# Substitutions in a minibinder against a CheW-like domain

The target is a bacterial CheW-like domain-containing protein.

Target sequence: MTRQIATFLLGDTLLGIDILLVKEVYRHKAMSPIPDGPAHLLGLMNLRGRVVTVIDLNISMNRPPRVRRDNCRLLILKTQEEIRKYSDKEFLEDVRLGEDIVGFLIDEMDDVLPLVNEEILPPPPHLVDIDSDLIEGVIKQGNRLIILLDVTAVLDLVMNASSED

Starting binder sequence: QSILDILRALAEEGFEEYVIEFKKEAEEDEDIDLESDDEENQKYLRFALFRFAADHDNEEMFEILFSQ

The two are predicted to dock like this:
């Protein structure tokens, strides 16, 4: 079974998520900050009358602060309702998205690549400064290493922190 | 290779109805310009087309897209 992976950059680190989980990619626009919110919550954005919660993936993953790039984009995720139609996709069976529209602030879009499950390797110890609990696996393609995010785990981390305890 | 060349290849391989649908959706997105050859725009168009193909779950369409 072939998956399609959207790849993107956080600093010099190349990451990926299943393209079926992506609703759209949006140019970074002004956000309404949330006073006293958790650091990873950058704010709220209005996207065609809908509220989008904007999450900084670098902060969410305890990465060092990075200089912002001019090519920053907002990677808008689908909601759980929007992925229900993919119930026949085995590789999405355990994916849990919320009902809120979430956008990940990323430094740059990269590409789209095909993936078969056999190409996903376990993350090697100490490879990157990202908690292995947030990683589905890694993919080698030529000289590139792509970190495949566990989107469910990332959302659990950022939404539970927002809801306290 | 430009997004218009890729769309032409899809139409020639029997996916003309999908090409028409994609063009219609792209015209409704203010961030997408099918005629711009700007590198950033072409990157967005490529992503949008792959996402469109994924939503239609068509393996043959992906084979054509990745061959471009």
């Amino acid at each position: 079974m072939t998956r399609q992976i959207a790849t993107f950059l956080l600093g010099d680190t190349l990451l990926g998520i299943d393209i079926l989980l992506v609703k759209e990619v949006y140019r970074h626009k002004a956000m309404s900050p949330i006073p006293d919110g958790p650091a990873h919550l950058l704010g709220l954005m209005n996207l065609r009358g809908r509220v989008v919660t904007v999450i900084d993936l670098n902060i969410s993953m305890n990465r060092p602060p990075r200089v912002r790039r001019d090519n920053c984009r907002l990677l808008i995720l689908k909601t759980q309702e929007e992925i229900r139609k993919y119930s026949d996709k085995e590789f999405l069976e355990d994916v849990r998205l919320g009902e809120d529209i979430v956008g990940f602030l990323i430094d740059e879009m990269d590409d789209v690549l095909p993936l078969v499950n056999e190409e996903i390797l376990p993350p090697p110890p100490h490879l990157v400064d990202i908690d292995s609990d947030l990683i589905e696996g890694v993919i080698k393609q030529g000289n590139r290493l792509i970190i495949l995010l566990d989107v469910t785990a990332v959302l659990d981390l950022v939404m539970n922190a927002s809801s306290e305890d | 290779q430009s997004i218009l060349d890729i769309l032409r290849a899809l139409a020639e391989e029997g996916f003309e109805e999908y090409v028409i649908e994609f063009k219609k959706e792209a015209e409704e997105d203010e961030d997408i310009d099918l005629e711009s050859d700007d590198e950033e725009n072409q990157k967005y168009l490529r992503f949008a087309l792959f996402r469109f193909a994924a939503d239609h779950d068509n393996e043959e369409m992906f084979e054509i897209l990745f061959s471009q």

Nothing here is measured: the structures and all effects on binding are computed predictions.

## Helix 3 and its surroundings

Step 1. What does F50->I, in helix 3 of the binder, do to the starting design?

Prediction: The modelled interaction is about as strong as before. F50 rests against target V112, and I50 keeps that contact while adding target I19, so either nonpolar side chain seems to serve. The starting design remains the reference, the best design so far, on which each step builds.

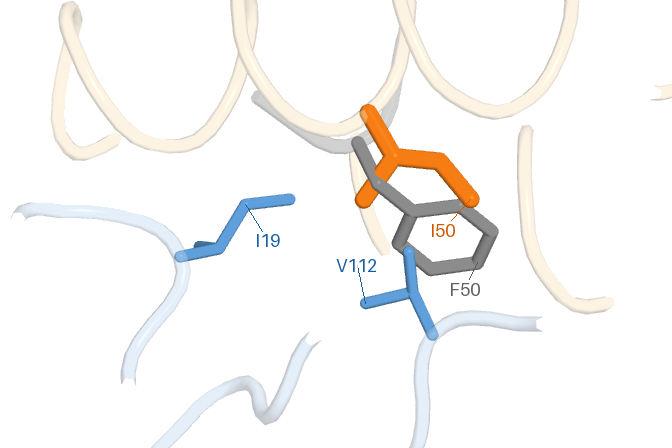
F50->I is shown with the old side chain in gray, the new one in orange, and target I19 and V112 in blue. Each close-up shows one of several predicted models, with close polar atoms joined by dashes; some don't hold up in repeat predictions, and the text doesn't count them.

Step 2. How does the binder fare with F47->Q, F50->L and R51->K, all in helix 3?

Prediction: It is predicted to bind far more weakly, and the reference stands. The variant cannot be placed reliably, so only the old contacts offer clues. F47 fills a hydrophobic patch made of target A6, I19, V22, V25, M109 and V112. Binder F50 meets target V112, while R51 meets target I19 and the K23 backbone. Burying a polar glutamine in the patch is a plausible cause, though the substitutions are not separated.

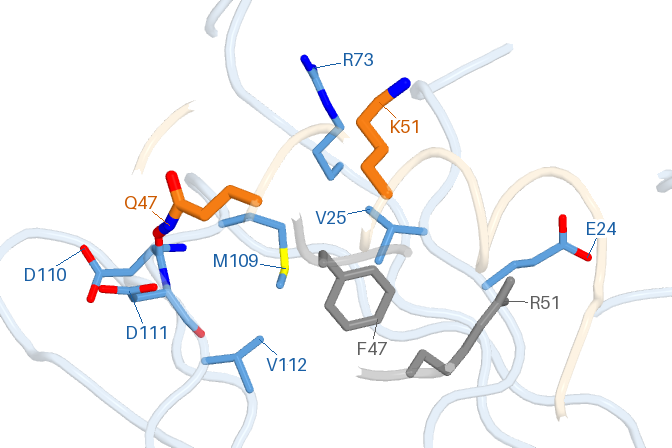
F47->Q and R51->K appear with target E24, V25, R73, M109 and V112.

Step 3. What follows from combining F50->I, R51->Q and D55->E on the same helix?

Prediction: The modelled interaction gets stronger, and all three enter the reference. I50 touches target Q4 and I19 as well as V112. Q51 still lies against target I19, but its hydrogen bond moves from the backbone of target K23 to that of V22. E55 keeps the salt bridge to target K78 and gives up a hydrogen bond to target Y86. Since F50->I alone is neutral, the gain probably involves one or both of its companions.

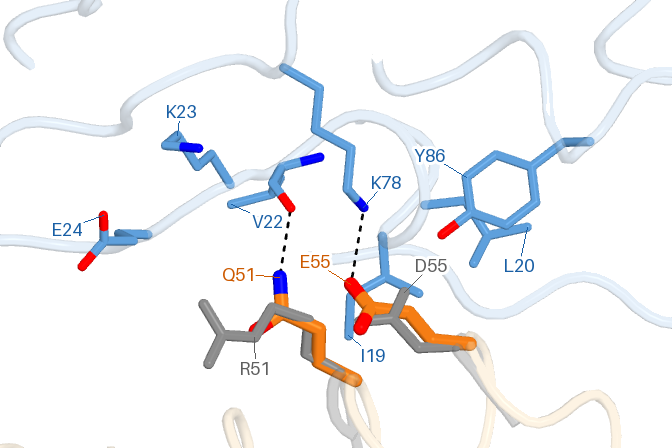
R51->Q and D55->E are drawn near target I19, V22, K23, K78 and Y86.

Step 4. What is the effect of D38->E in a binder loop, with F47->Y and E55->D in helix 3?

Prediction: The set is expected to hurt and is not kept. Position 38 has no lasting target contact either way, and D55 regains target Y86 while still pairing with K78. Y47 forms a hydrogen bond to the target T7 backbone and touches D111, but loses I19 and V22. Its hydroxyl may draw the ring away from that side of the patch, although the other substitutions could contribute.

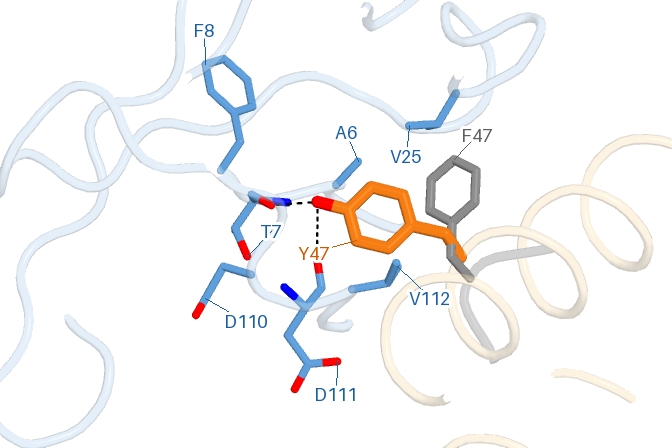
F47->Y is shown among target A6, T7, V25, D111 and V112.

Step 5. How does E55->K alone affect the binder?

Prediction: It is computed to be strongly unfavorable, so E55 stays. The glutamate pairs with target K78, whereas the lysine variant has no dependable bound arrangement. Both acids tried here make that salt bridge, which suggests that lysine turns an attraction into repulsion between positive charges.

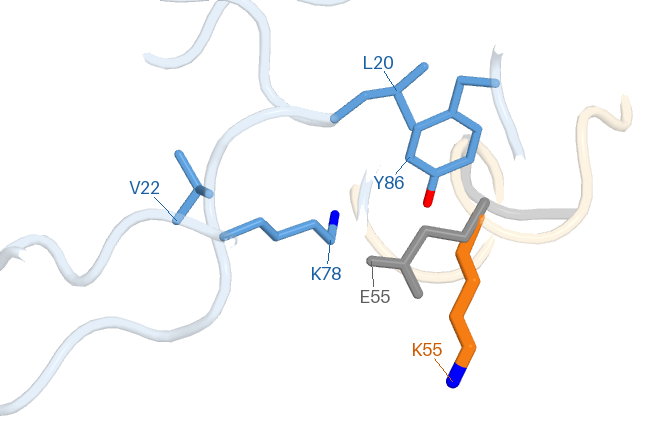
E55->K is overlaid on the reference pose beside target L20, V22, K78 and Y86.

Step 6. What happens with F47->N and Q51->E in helix 3?

Prediction: The modelled interaction gets much weaker, and neither is retained. No trustworthy complex emerges. Asparagine is small and polar, a poor match for the patch that F47 covers. Glutamate puts a charge beside target I19 and cannot donate the hydrogen bond that Q51 gives to the target V22 backbone. Either could account for the loss.

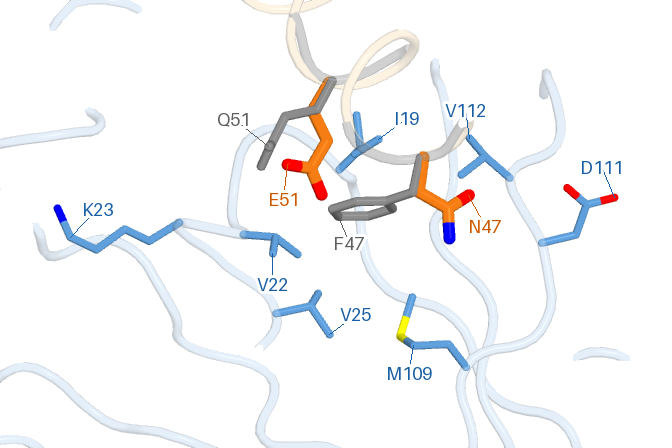
F47->N and Q51->E are laid onto the reference pose near target I19, V22, V25, M109 and V112.

Step 7. What do K43->Y and F47->S in helix 3 do together with D57->T in the following loop?

Prediction: They are expected to hurt badly, leaving the reference unchanged. The new contacts are unknown because the binder's placement is uncertain. Tyrosine cannot reproduce the salt bridge from K43 to target E108, nor threonine the one from D57 to target K89, and serine offers the hydrophobic patch very little. A polar residue at 47 is again a suspect, but not the only one.

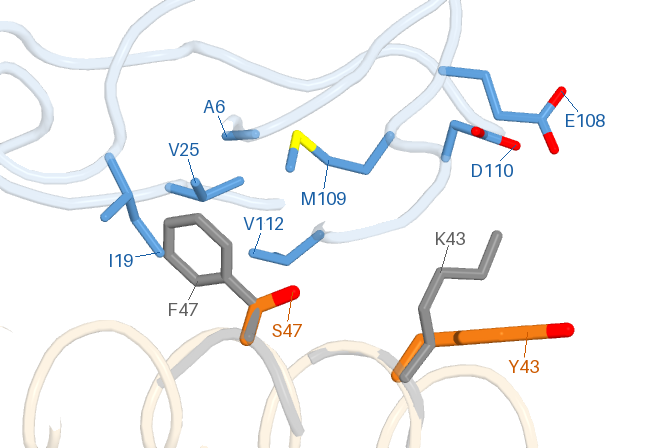
F47->S and K43->Y are superimposed on the reference pose with target A6, I19, V25, E108, M109 and V112.

## Helices 1, 3 and 4

Step 8. How does the binder respond to F47->Y paired with F62->W in helix 4?

Prediction: It is predicted to bind more weakly, and the pair is set aside. W62 leans on target Q4 just as F62 does. Y47 again gains the target T7 backbone and D111 at the expense of I19 and V22. The resemblance to step 4 points toward tyrosine, without isolating it: a new hydrogen bond need not repay lost nonpolar packing.

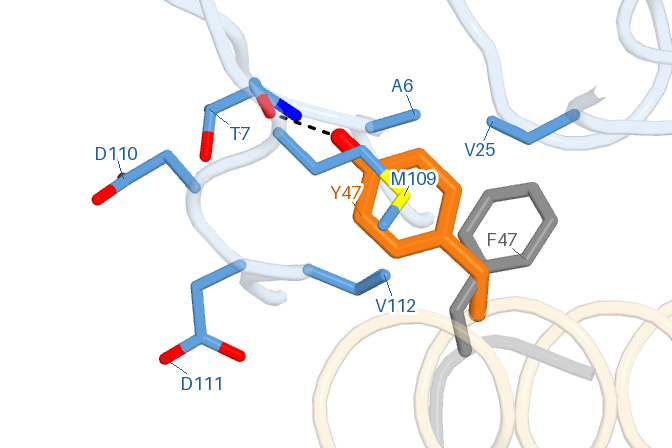
F47->Y appears beside target A6, T7, V25, M109, D111 and V112.

Step 9. What comes of L10->A in helix 1 of the binder?

Prediction: Computed binding is essentially unchanged, and L10 stays. Neither side chain makes steady contact with the target. Elsewhere, binder E30 and D31 pick up target K29 and R27, respectively, and binder F66 loses target L113, with no clear net effect.

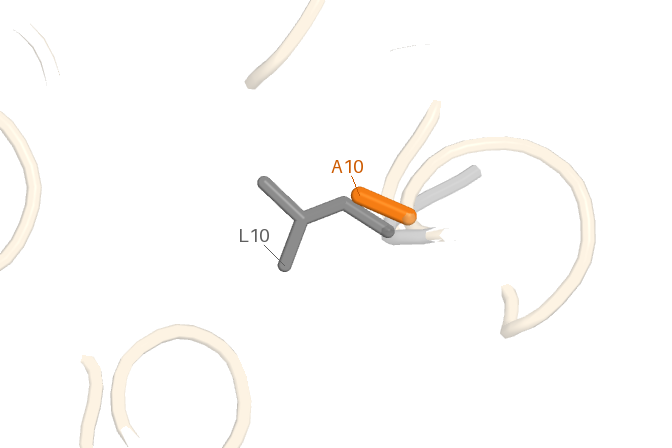
L10->A is shown with no target residue near enough to draw.

Step 10. What does F62->L do in helix 4?

Prediction: This variant is predicted to bind more tightly and becomes the reference. Leucine touches target Q4, as phenylalanine does, and binder I50 loses target I19. These contacts do not explain the gain, though the smaller side chain may fit more easily at this spot.

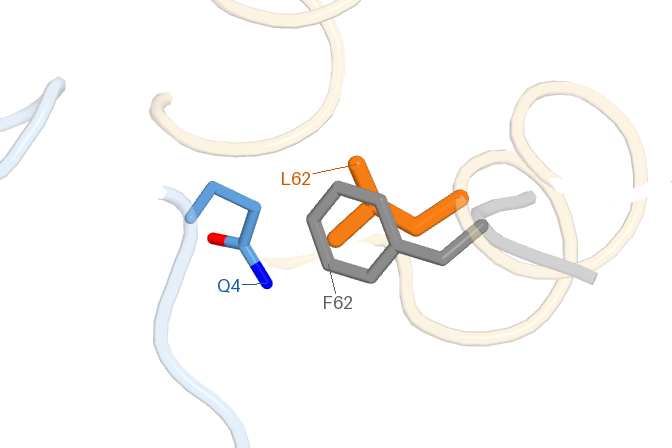
F62->L is drawn next to target Q4.

## The loop around D31 and the hydrophobic patch

Step 11. What is the result of D31->Y in a binder loop?

Prediction: The modelled interaction holds level, so the reference keeps D31. The aspartate only grazes target V25, Y26 and R27. Tyrosine lies against target Y26 and forms a hydrogen bond with K29. Such contacts may be worth little on a loop, where ordering the chain and displacing water can offset them.

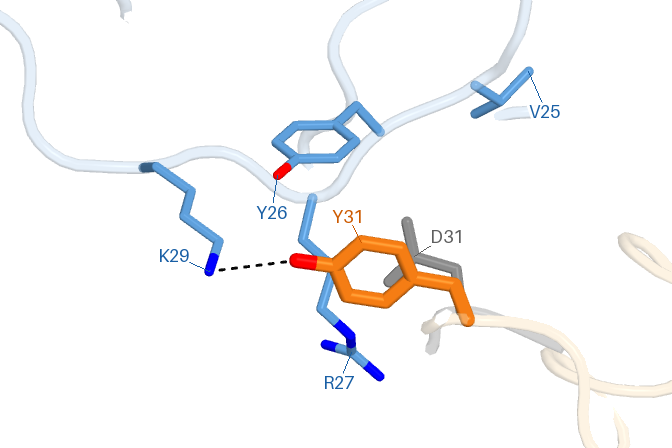
D31->Y is shown with target V25, Y26, R27 and K29.

Step 12. How does F47->L in helix 3 fare by itself?

Prediction: It is computed to be roughly neutral, and F47 remains. Of the whole hydrophobic patch, leucine retains only target V112, and binder K43 loses its salt bridge to target E108. The contacts alone would suggest a penalty. Set beside the glutamine, asparagine, serine and tyrosine variants, the result implies that nonpolar character matters more here than an aromatic ring.

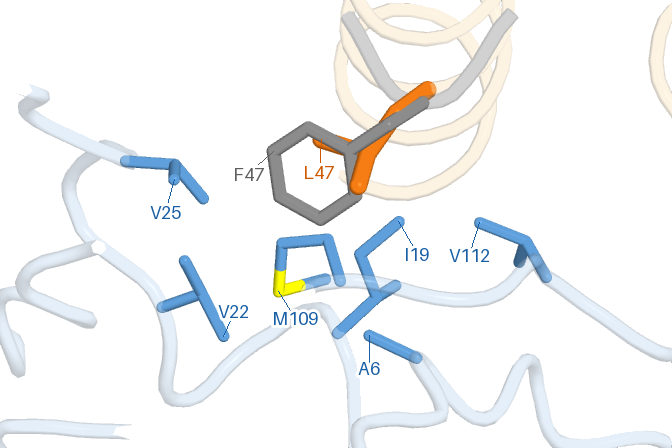
F47->L sits among target A6, I19, V22, V25, M109 and V112.

Step 13. What happens when the binder loop carries D31->W?

Prediction: This is expected neither to help nor to hurt, and it is not adopted. Tryptophan settles against target Y26, which aspartate only brushes. As in step 11, an aromatic contact here brings no evident benefit.

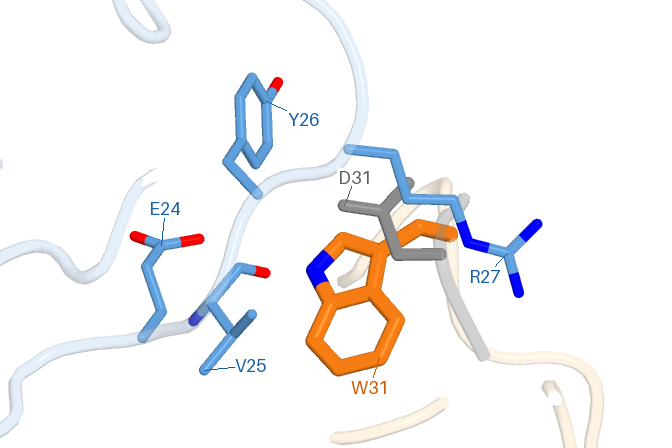
D31->W appears alongside target E24, V25, Y26 and R27.

## The flanks of the hydrophobic patch

Step 14. What is the joint effect of E30->L in the loop, A54->L in helix 3 and F66->I in helix 4?

Prediction: The binder is predicted to bind much more weakly, and none is carried forward. L30 forfeits the salt bridge to target K29. L54 presses against target I19 and L20, which alanine scarcely reaches, while I66 keeps target Q4, V112 and P114 but loses L113. The binder also shifts, parting K43 from the target M109 backbone, F47 from target A6 and I50 from target Q4. Extra bulk at 54 might push the helix aside, but no single cause is established.

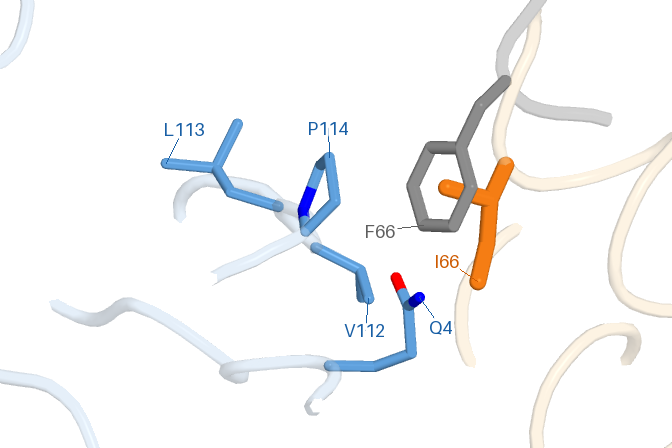
F66->I is shown against target Q4, V112, L113 and P114.

Step 15. What do Q1->S at the binder's N terminus and Y44->M in helix 3 bring?

Prediction: The pair is computed to be favorable, and both join the reference. Position 1 has no steady contact before or after. Y44 touches target V25, whereas M44 also reaches target M109; meanwhile binder I50 loses target Q4. A flexible, nonpolar methionine adapting to the patch is the likelier explanation, although it is not tested alone.

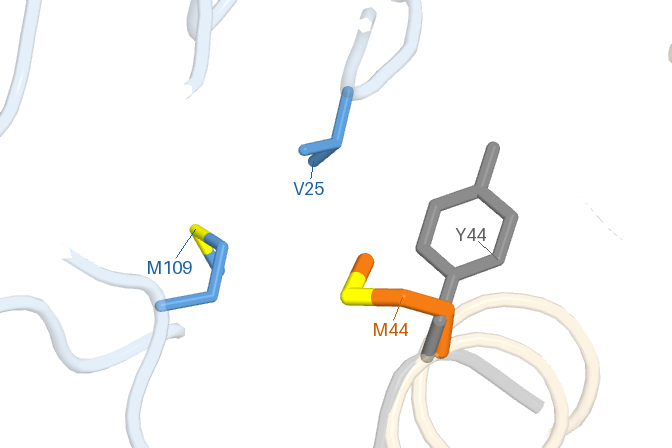
Y44->M is drawn with target V25 and M109.

Step 16. How does D57->N, in the loop after helix 3, affect the binder?

Prediction: Modelled binding stays about the same, and D57 is kept. Aspartate forms a salt bridge with target K89 but sits near the negative charge of target D88. Asparagine removes that repulsion and makes a hydrogen bond to K89 instead, so benefit and cost may cancel.

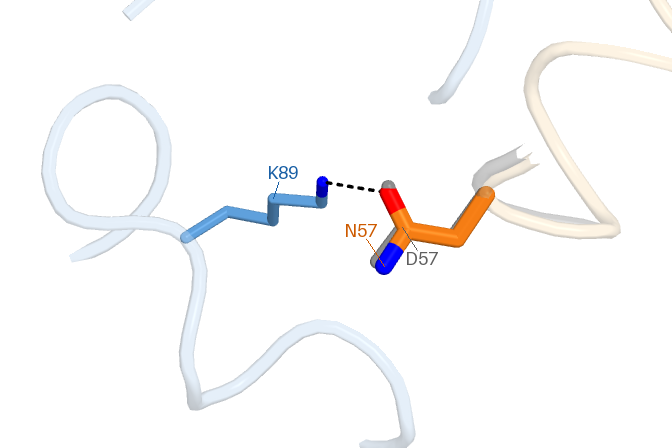
D57->N appears next to target K89.

## The interface as a whole

The best design is the reference from step 15, which is predicted to bind far more tightly than the start. It carries Q1->S, Y44->M, F50->I, R51->Q, D55->E and F62->L.

Final binder sequence: SSILDILRALAEEGFEEYVIEFKKEAEEDEDIDLESDDEENQKMLRFALIQFAAEHDNEEMLEILFSQ

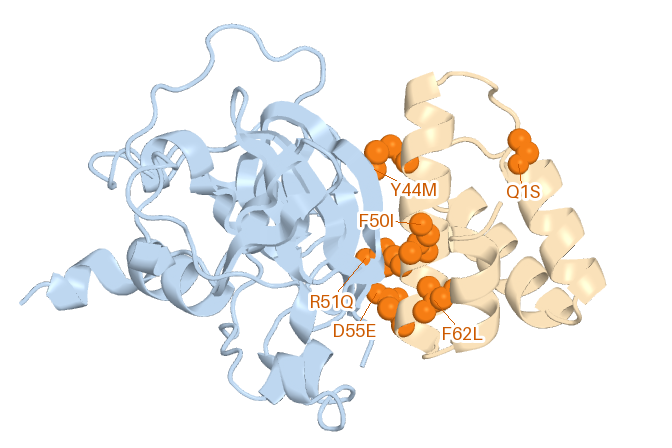
The final complex shows the target in pale blue and the binder in pale orange, with side chains that differ from the start as orange spheres.

The predictions favor a nonpolar face on helix 3 covering target A6, I19, V22, V25, M109 and V112. Binder F47 is its centre, with leucine tolerated, flanked by M44 and I50, while Q51 donates hydrogen bonds to the target backbone. Complementary charges surround this face: binder E40, K43, R46 and E55 pair with target R73, E108, D111 and K78, respectively. On helix 4, leucine is preferred to phenylalanine at 62, and F66 covers target Q4, V112, L113 and P114.

The predictions argue most directly against a positive charge at binder position 55. Combined substitutions also warn against polar residues or tyrosine at 47, and against making E30->L, A54->L and F66->I together. Aromatic residues at 31 and a neutral amide at 57 offer no computed advantage.